The binder covers a largely hydrophobic surface, formed by helices and neighbouring loops, on a putative pre-16S rRNA nuclease from the Parcubacteria group. It is a helical minibinder of 86 residues. All structures and outcomes here are computed, not measured in experiments.

Target sequence: MANILAVDYGEKRVGLAIADENLKIPLILKPIIGKTEKQVLEDIAKICQEKDVKKIVVGLPLSFDFKENPKCQKIRKFAEKIKELVKVEIVFENEVFSTEAAKNIQRSFNKNNSKNKLSRKDLKNHFDSQAAAIILDSYLTRIK

Starting binder: GKSVREILEEYKEEIDKKAKNAKDFRKIISRFLKELGLEGYENAFKKHIDKTAKQFEKYKNASPEKQEMVKNKGHQLLFFISMYAN

Predicted structure:
Amino acid sequence: MANILAVDYGEKRVGLAIADENLKIPLILKPIIGKTEKQVLEDIAKICQEKDVKKIVVGLPLSFDFKENPKCQKIRKFAEKIKELVKVEIVFENEVFSTEAAKNIQRSFNKNNSKNKLSRKDLKNHFDSQAAAIILDSYLTRIK
Amino acid sequence: GKSVREILEEYKEEIDKKAKNAKDFRKIISRFLKELGLEGYENAFKKHIDKTAKQFEKYKNASPEKQEMVKNKGHQLLFFISMYAN
Repeated sequence: MANILAVDYGEKRVGLAIADENLKIPLILKPIIGKTEKQVLEDIAKICQEKDVKKIVVGLPLSFDFKENPKCQKIRKFAEKIKELVKVEIVFENEVFSTEAAKNIQRSFNKNNSKNKLSRKDLKNHFDSQAAAIILDSYLTRIK
Repeated sequence: GKSVREILEEYKEEIDKKAKNAKDFRKIISRFLKELGLEGYENAFKKHIDKTAKQFEKYKNASPEKQEMVKNKGHQLLFFISMYAN
């Protein structure tokens, strides 16, 4: 079935999450880290083809009063470049929640459950995509 | 028992229907954490809980559009917390 991809754009890190349009359960994908914009666009186009993506949700870090900043302008330009490369619907979702402290929260969990520190490397690699999953869940909640 | 996803969706509705101020929101979050087995981790989320609760208080008498944004922030916090369940 067709999928919805969420993108949390950043200059150094691009967070990714995906959901089946019918199940509507966001799954975190491995982020794109340390690549050029051209490489990021190519990676996203490949994901869209391989995972049958019909819609991309792009996060906008709007202030609570909906005012845009220069980062929002960069994100909109990035989205236009995606649109030129792939034929999928692109929508924006307000990113009103910060996940900057996600690594500190994981360390708190590790301390409380130190004997079972399984899969920490994979969890660390997926922290940069948590915002994309939140963006995707927010979109899916809003359109129900 | 209920899945994490079922609990999450129920508490999104609790936010929409019952979170009218900071006190209501904090009660809902406390119950949510307990139901997910995360009551020992409230301090890990304290900054996020406090910031969101302040928004519920600040906008409790605001326009429907602003109240809806505060509820969406609540939903995003619930989802964020739910990723640490199980």

Substitutions are always in the binder. Each variant is made from the running best, initially the starting design, and compared with it.

Are Tyr41 to Gln, Tyr59 to Trp and Tyr84 to Ala together enhancing, neutral or detrimental for affinity?

Result: Detrimental, as predicted. Position 41 loses target Asn112, and position 84 loses target Ile105 and a hydrogen bond to Gln130. Trp59 reaches target Asp65 and Phe66, but this apparently cannot offset removing two aromatic rings.

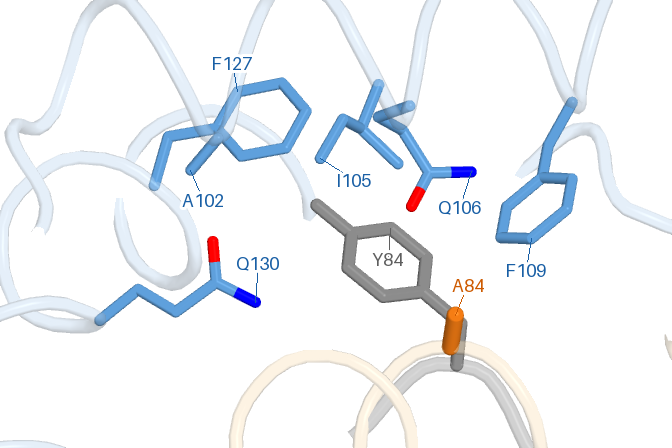
Tyr84 to Ala near target Ile105, Phe109 and Gln130, with the old side chain gray, the new one orange and target residues blue. Dashes in these pictures mark polar contacts in a single prediction; the discussion ignores those that don't recur across predictions.

How do Tyr59 to Ile, His75 to Gln and Phe79 to Lys change binding?

Result: They sharply erode predicted binding. Phe79, on helix 4, lies against target Pro26, Ala133, Ile134 and Asp137; lysine keeps only Ile134 and Asp137. Ile59 loses a faint contact with target Phe64, while Gln75 still grazes target Thr141. The lost Phe79 ring is a plausible cause, though not isolated here.

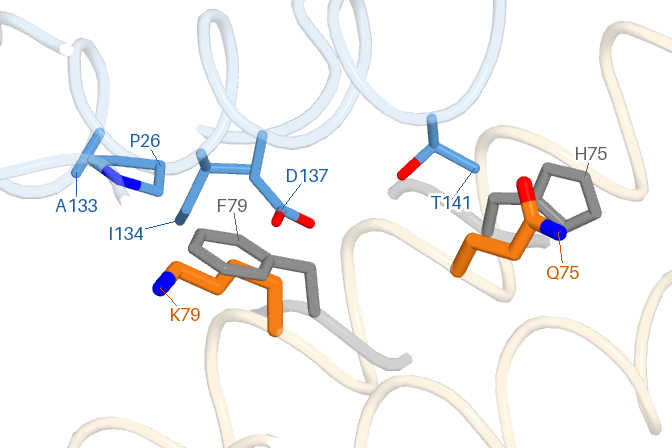
Phe79 to Lys and His75 to Gln near target Pro26, Ala133, Ile134, Asp137 and Thr141.

Following Ala62 to Gly, Asn72 to Ser and Tyr84 to Trp, how does the binder compare with the running best?

Result: It is predicted to bind better and becomes the running best, carrying all three substitutions forward. Trp84 gives up the hydrogen bond to target Gln130 but adds Ala102 and Gln106 to its contacts with Ile105 and Phe109. Ser72 brushes target Val96 and Ser138; Gly62 makes no lasting contact. The broader ring may suit this helical face, but the credit belongs to the set.

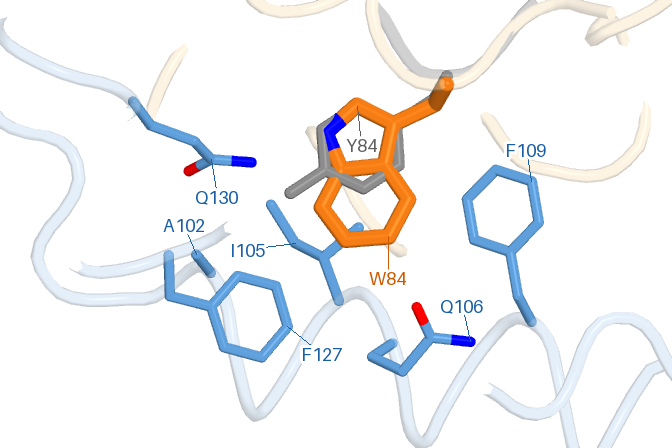
Tyr84 to Trp near target Ala102, Ile105, Gln106 and Phe109.

How would you classify Gln55 to Ala, Gln76 to Arg and Phe79 to Ser?

Result: Strongly detrimental in prediction, with no reliable placement of the binder. In the running best, Gln55 meets target Phe64, and Gln76 hydrogen-bonds to target Ser138 and the backbone of Asn94, Val96 and Phe97. Arginine may fit that polar site poorly, while serine removes the Phe79 ring.

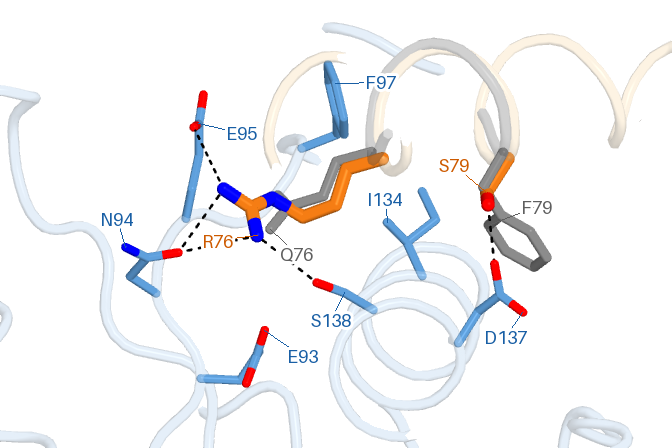
Gln76 to Arg and Phe79 to Ser near target Asn94, Phe97, Ile134 and Ser138.

What does Lys73 to Met do to binding?

Result: It erodes predicted binding. On helix 4, methionine keeps lysine's contact with target Val96 and adds Phe64 and Phe66. However, binder Tyr59 and Glu65 lose those same rings, so the new packing may merely displace existing contacts.

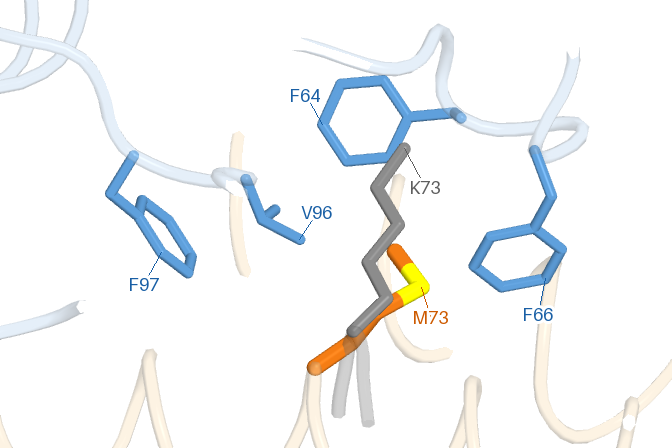
Lys73 to Met near target Phe64, Phe66 and Val96.

After Glu65 to Asp, how does the binder compare?

Result: It is expected to bind comparably, and Glu65 stays. Both acids on helix 4 touch target Phe66, suggesting that this small change in length matters little.

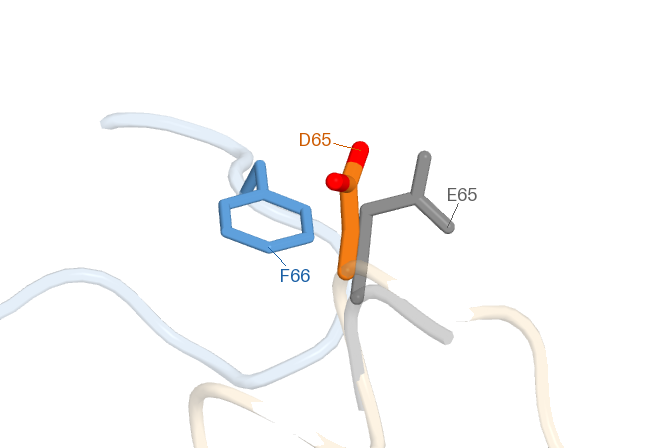
Glu65 to Asp beside target Phe66.

Are Phe45 to His, Leu77 to Pro and Met83 to Phe enhancing, neutral or detrimental?

Result: Strongly detrimental in the model, which cannot settle on a complex. The original residues cover hydrophobic target surface: Phe45 at Ile105 and Phe109, Leu77 at Phe97, and Met83 at Ile28. Proline could also disrupt helix 4, but the effects cannot be separated.

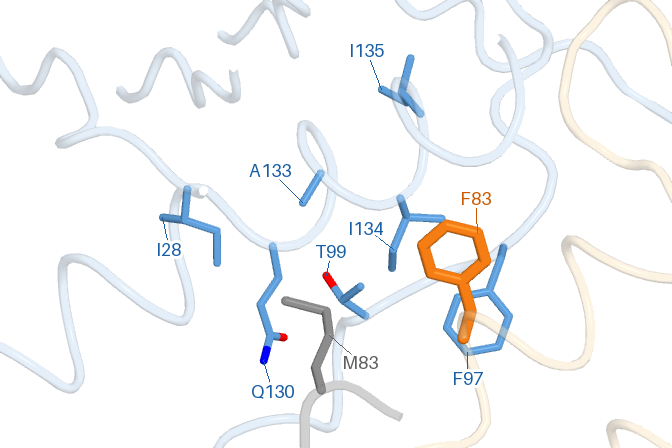
Met83 to Phe, laid onto the earlier design's pose, near target Ile28, Gln130 and Ile134.

How do Leu8 to Phe, Leu38 to Lys and Ser72 to Val affect binding?

Result: Predicted binding falls steeply, and the docking becomes uncertain. Lysine puts a charge where loop residue Leu38 meets target Phe109. Leu8 has no stable target contact and Ser72 only light ones, so enlarging them might disturb the fold or crowd the interface.

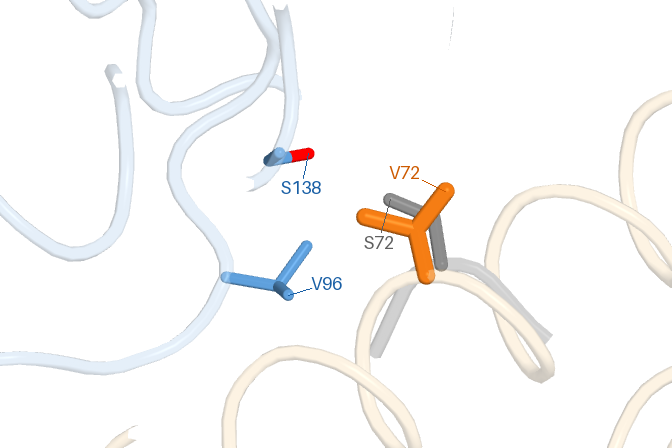
Ser72 to Val near target Val96 and Ser138.

With Glu9 to Pro, Lys12 to His and Phe80 to Ile, how does the binder compare?

Result: It is predicted to bind far worse, without a dependable bound arrangement. On helix 1, Glu9 and Lys12 form salt bridges with target Lys144 and Asp137, respectively, while Phe80 sits among target Phe97, Thr99, Ala102, Ile105 and Ile134. Lost charge pairs, a helix-breaking proline and a smaller central side chain could each contribute.

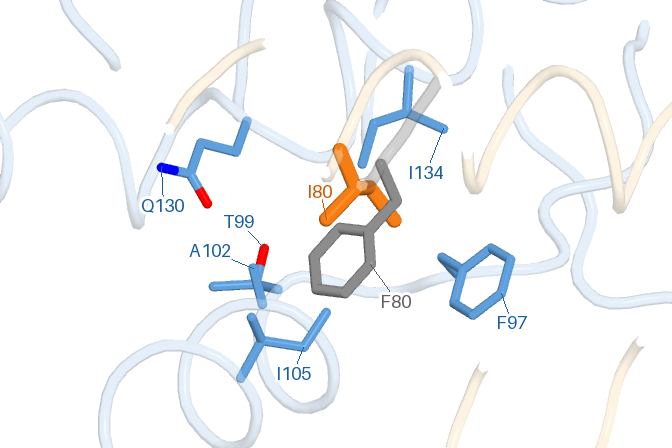
Phe80 to Ile near target Phe97, Ala102, Ile105 and Ile134.

How would you classify Met69 to Ile?

Result: Strongly detrimental to predicted affinity. Met69 extends from helix 4 to target Ser63, Phe64, Phe66 and Val96; isoleucine reaches only the phenylalanines. These loops seem to favor a long, flexible side chain over a branched one.

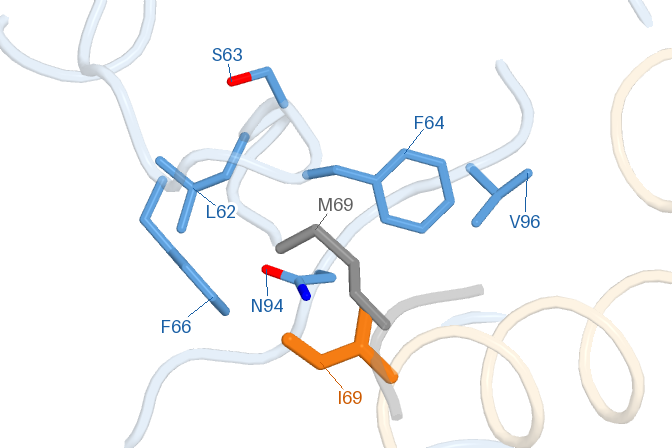
Met69 to Ile near target Ser63, Phe64, Phe66 and Val96.

What do Gln55 to Leu, Phe80 to Tyr and Trp84 to Gln do to binding?

Result: They greatly erode modelled binding. Leu55 adds target Phe66, and Tyr80 and Gln84 make new hydrogen bonds around target Gln106. Yet position 84 loses target Ala102 and Ile105, and binder Phe45 loses Phe109. Polar bonds may be a poor exchange for hydrophobic cover here.

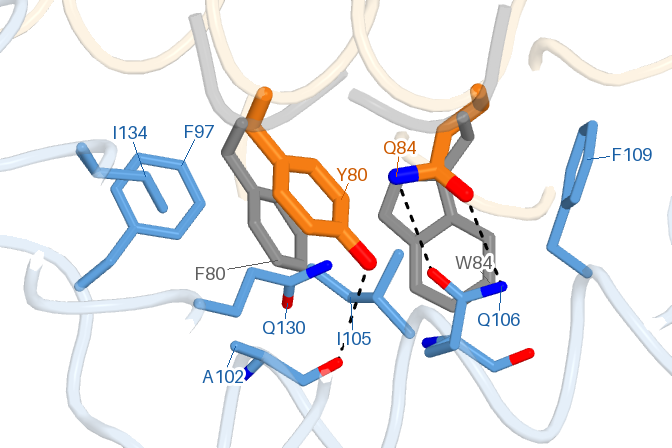
Phe80 to Tyr and Trp84 to Gln near target Ala102, Ile105, Gln106 and Phe109.

Following Glu65 to Leu, Leu77 to Tyr and Phe80 to Ser, how does the binder compare?

Result: It is expected to bind far worse. Leu65 keeps target Phe66 and Tyr77 adds target Ile105, but Ser80 retains only target Phe97. Serine probably leaves a hollow where the ring sat.

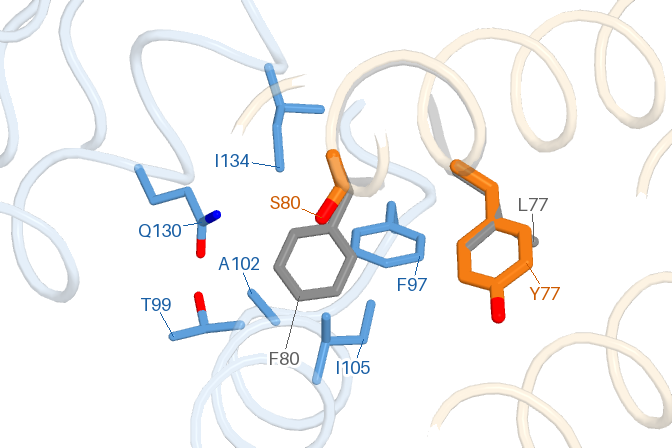
Phe80 to Ser and Leu77 to Tyr near target Phe97, Ile105 and Ile134.

Is His48 to Phe enhancing, neutral or detrimental?

Result: Strongly detrimental, by prediction. His48, on helix 3, touches target Phe97 and hydrogen-bonds to the Ser98 backbone. Phenylalanine adds target Ala101 and Ile105 but cannot make that bond, and binder Met69 and Gln76 also lose contacts. The larger, nonpolar ring may shift how the binder sits.

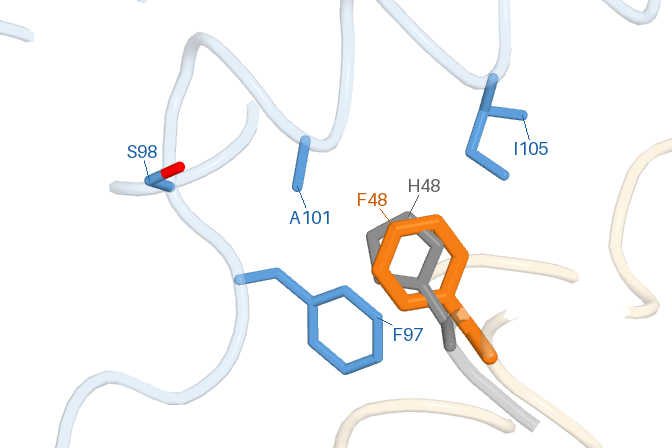
His48 to Phe near target Phe97, Ser98, Ala101 and Ile105.

How does Gln76 to Tyr change binding?

Result: It severely erodes predicted binding, leaving no credible complex. Glutamine's slim amide can both donate and accept hydrogen bonds between the target backbone and Ser138. A bulky ring probably cannot reproduce that fit.

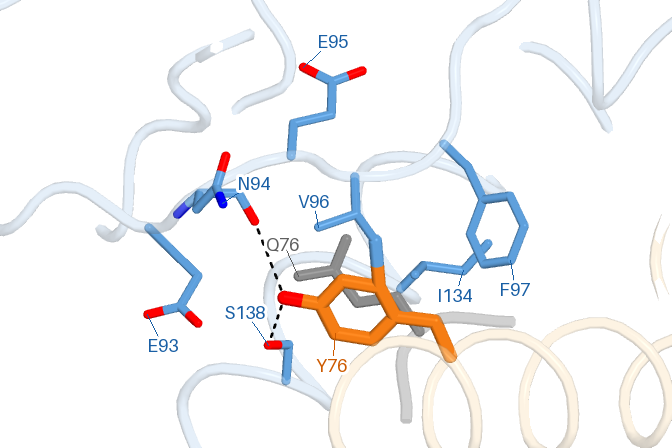
Gln76 to Tyr near target Asn94, Val96, Phe97 and Ser138.

After Phe45 to Lys, how does the binder compare?

Result: It is predicted to bind far worse. From helix 3, lysine still reaches target Ile105 but loses Phe109. A charged chain appears a poor replacement for a ring on this hydrophobic patch.

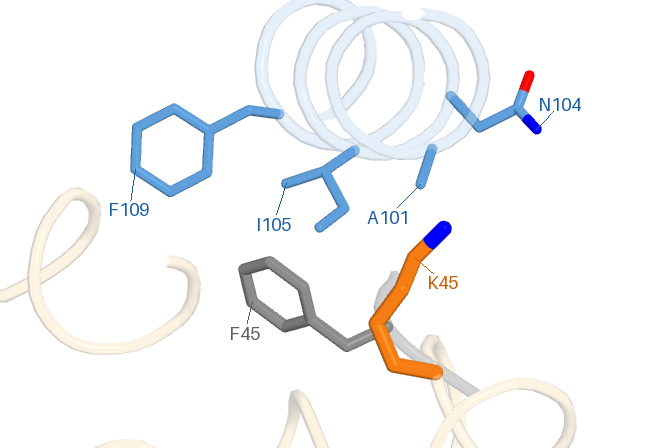
Phe45 to Lys near target Ile105 and Phe109.

How would you classify Tyr41 to Ser, Lys66 to Arg and His75 to Phe?

Result: Strongly detrimental in prediction. Arg66 and Phe75 firm up contacts with target Phe64 and Thr141, respectively, while Ser41 keeps target Phe109 but loses Asn112. Shrinking this loop residue may be costly, though it is not tested alone.

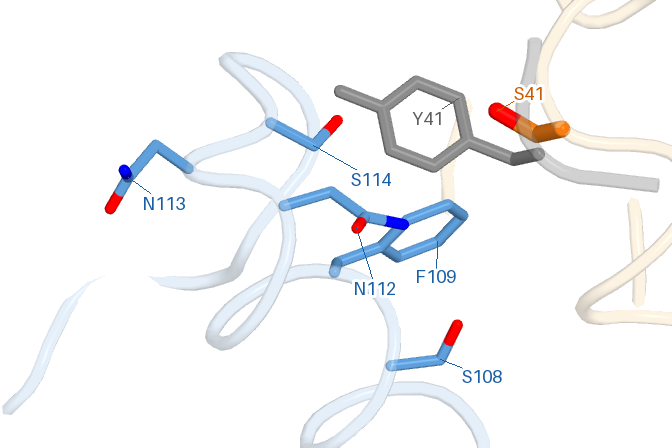
Tyr41 to Ser near target Phe109 and Asn112.

What does His75 to Lys do to binding?

Result: It boosts predicted binding, and Lys75 joins the running best. Both side chains on helix 4 only skim target Thr141, so the contacts do not explain the gain.

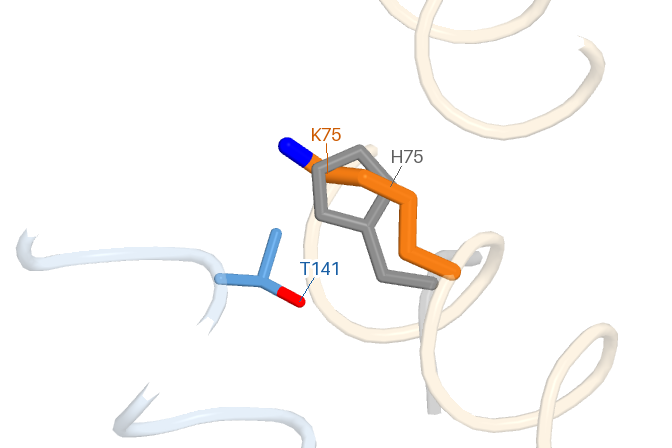
His75 to Lys beside target Thr141.

With Lys75 in place, how does a binder carrying Gln76 to Tyr compare?

Result: It is predicted to bind far worse, again with no trustworthy placement. Here Gln76 bonds to target Ser138 and the backbone of Asn94 and Val96, a network tyrosine presumably disrupts.

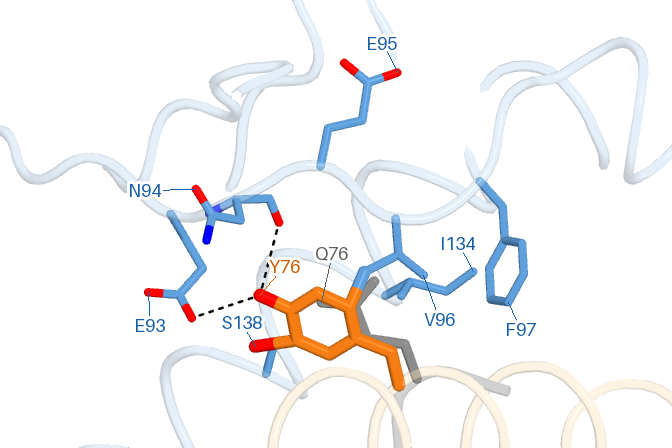
Gln76 to Tyr near target Asn94, Val96 and Ser138.

Is Phe79 to Lys alone enhancing, neutral or detrimental?

Result: Strongly detrimental to computed affinity. Lysine again loses target Pro26 and Ala133, and forms no salt bridge despite touching Asp137. This site seems to need hydrophobic bulk more than a complementary charge.

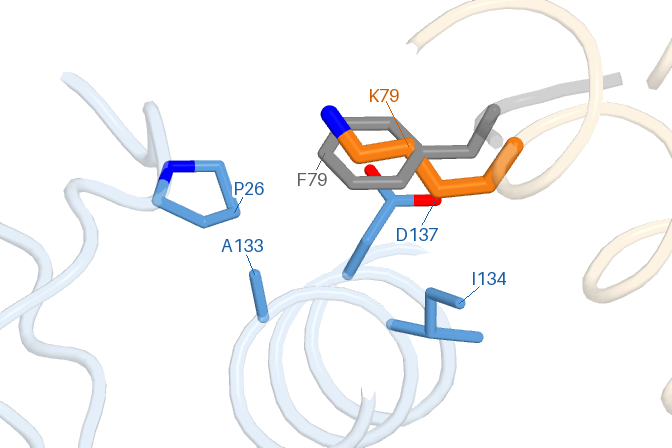
Phe79 to Lys near target Pro26, Ala133, Ile134 and Asp137.

The overall best design carries Ala62 to Gly, Asn72 to Ser, His75 to Lys and Tyr84 to Trp. It is predicted to bind far better than the start, with a confidently modelled interface.

Final binder: GKSVREILEEYKEEIDKKAKNAKDFRKIISRFLKELGLEGYENAFKKHIDKTAKQFEKYKNGSPEKQEMVKSKGKQLLFFISMWAN

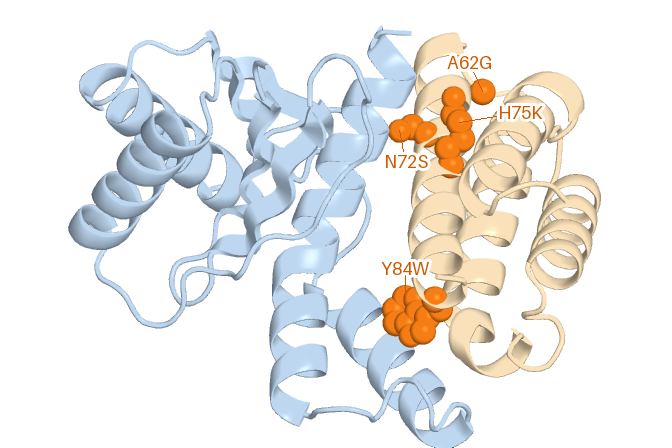
The final complex, with the target pale blue, the binder pale orange and side chains that differ from the start as orange spheres.

The predictions favor a hydrophobic binder face with a few well-placed polar groups. Single substitutions support keeping Phe45 against target Ile105 and Phe109, Phe79 against Pro26 and Ala133, flexible Met69 at the Phe64 loop, His48 beside Phe97, and Gln76 bonded to the target backbone and Ser138. They also favor lysine at binder positions 73 and 75, while position 65 accepts either acid.

Combined substitutions suggest, less firmly, keeping Phe80 between target Phe97, Ile105 and Ile134, large aromatics at binder positions 41 and 84 near target Phe109, and helix 1's salt bridges to target Asp137 and Lys144. The predictions disfavor charges or small side chains in place of the interface rings, bulk at position 76, and probably proline within helices. Extra hydrophobic contacts are not automatically favored, as phenylalanine at 48 and methionine at 73 show.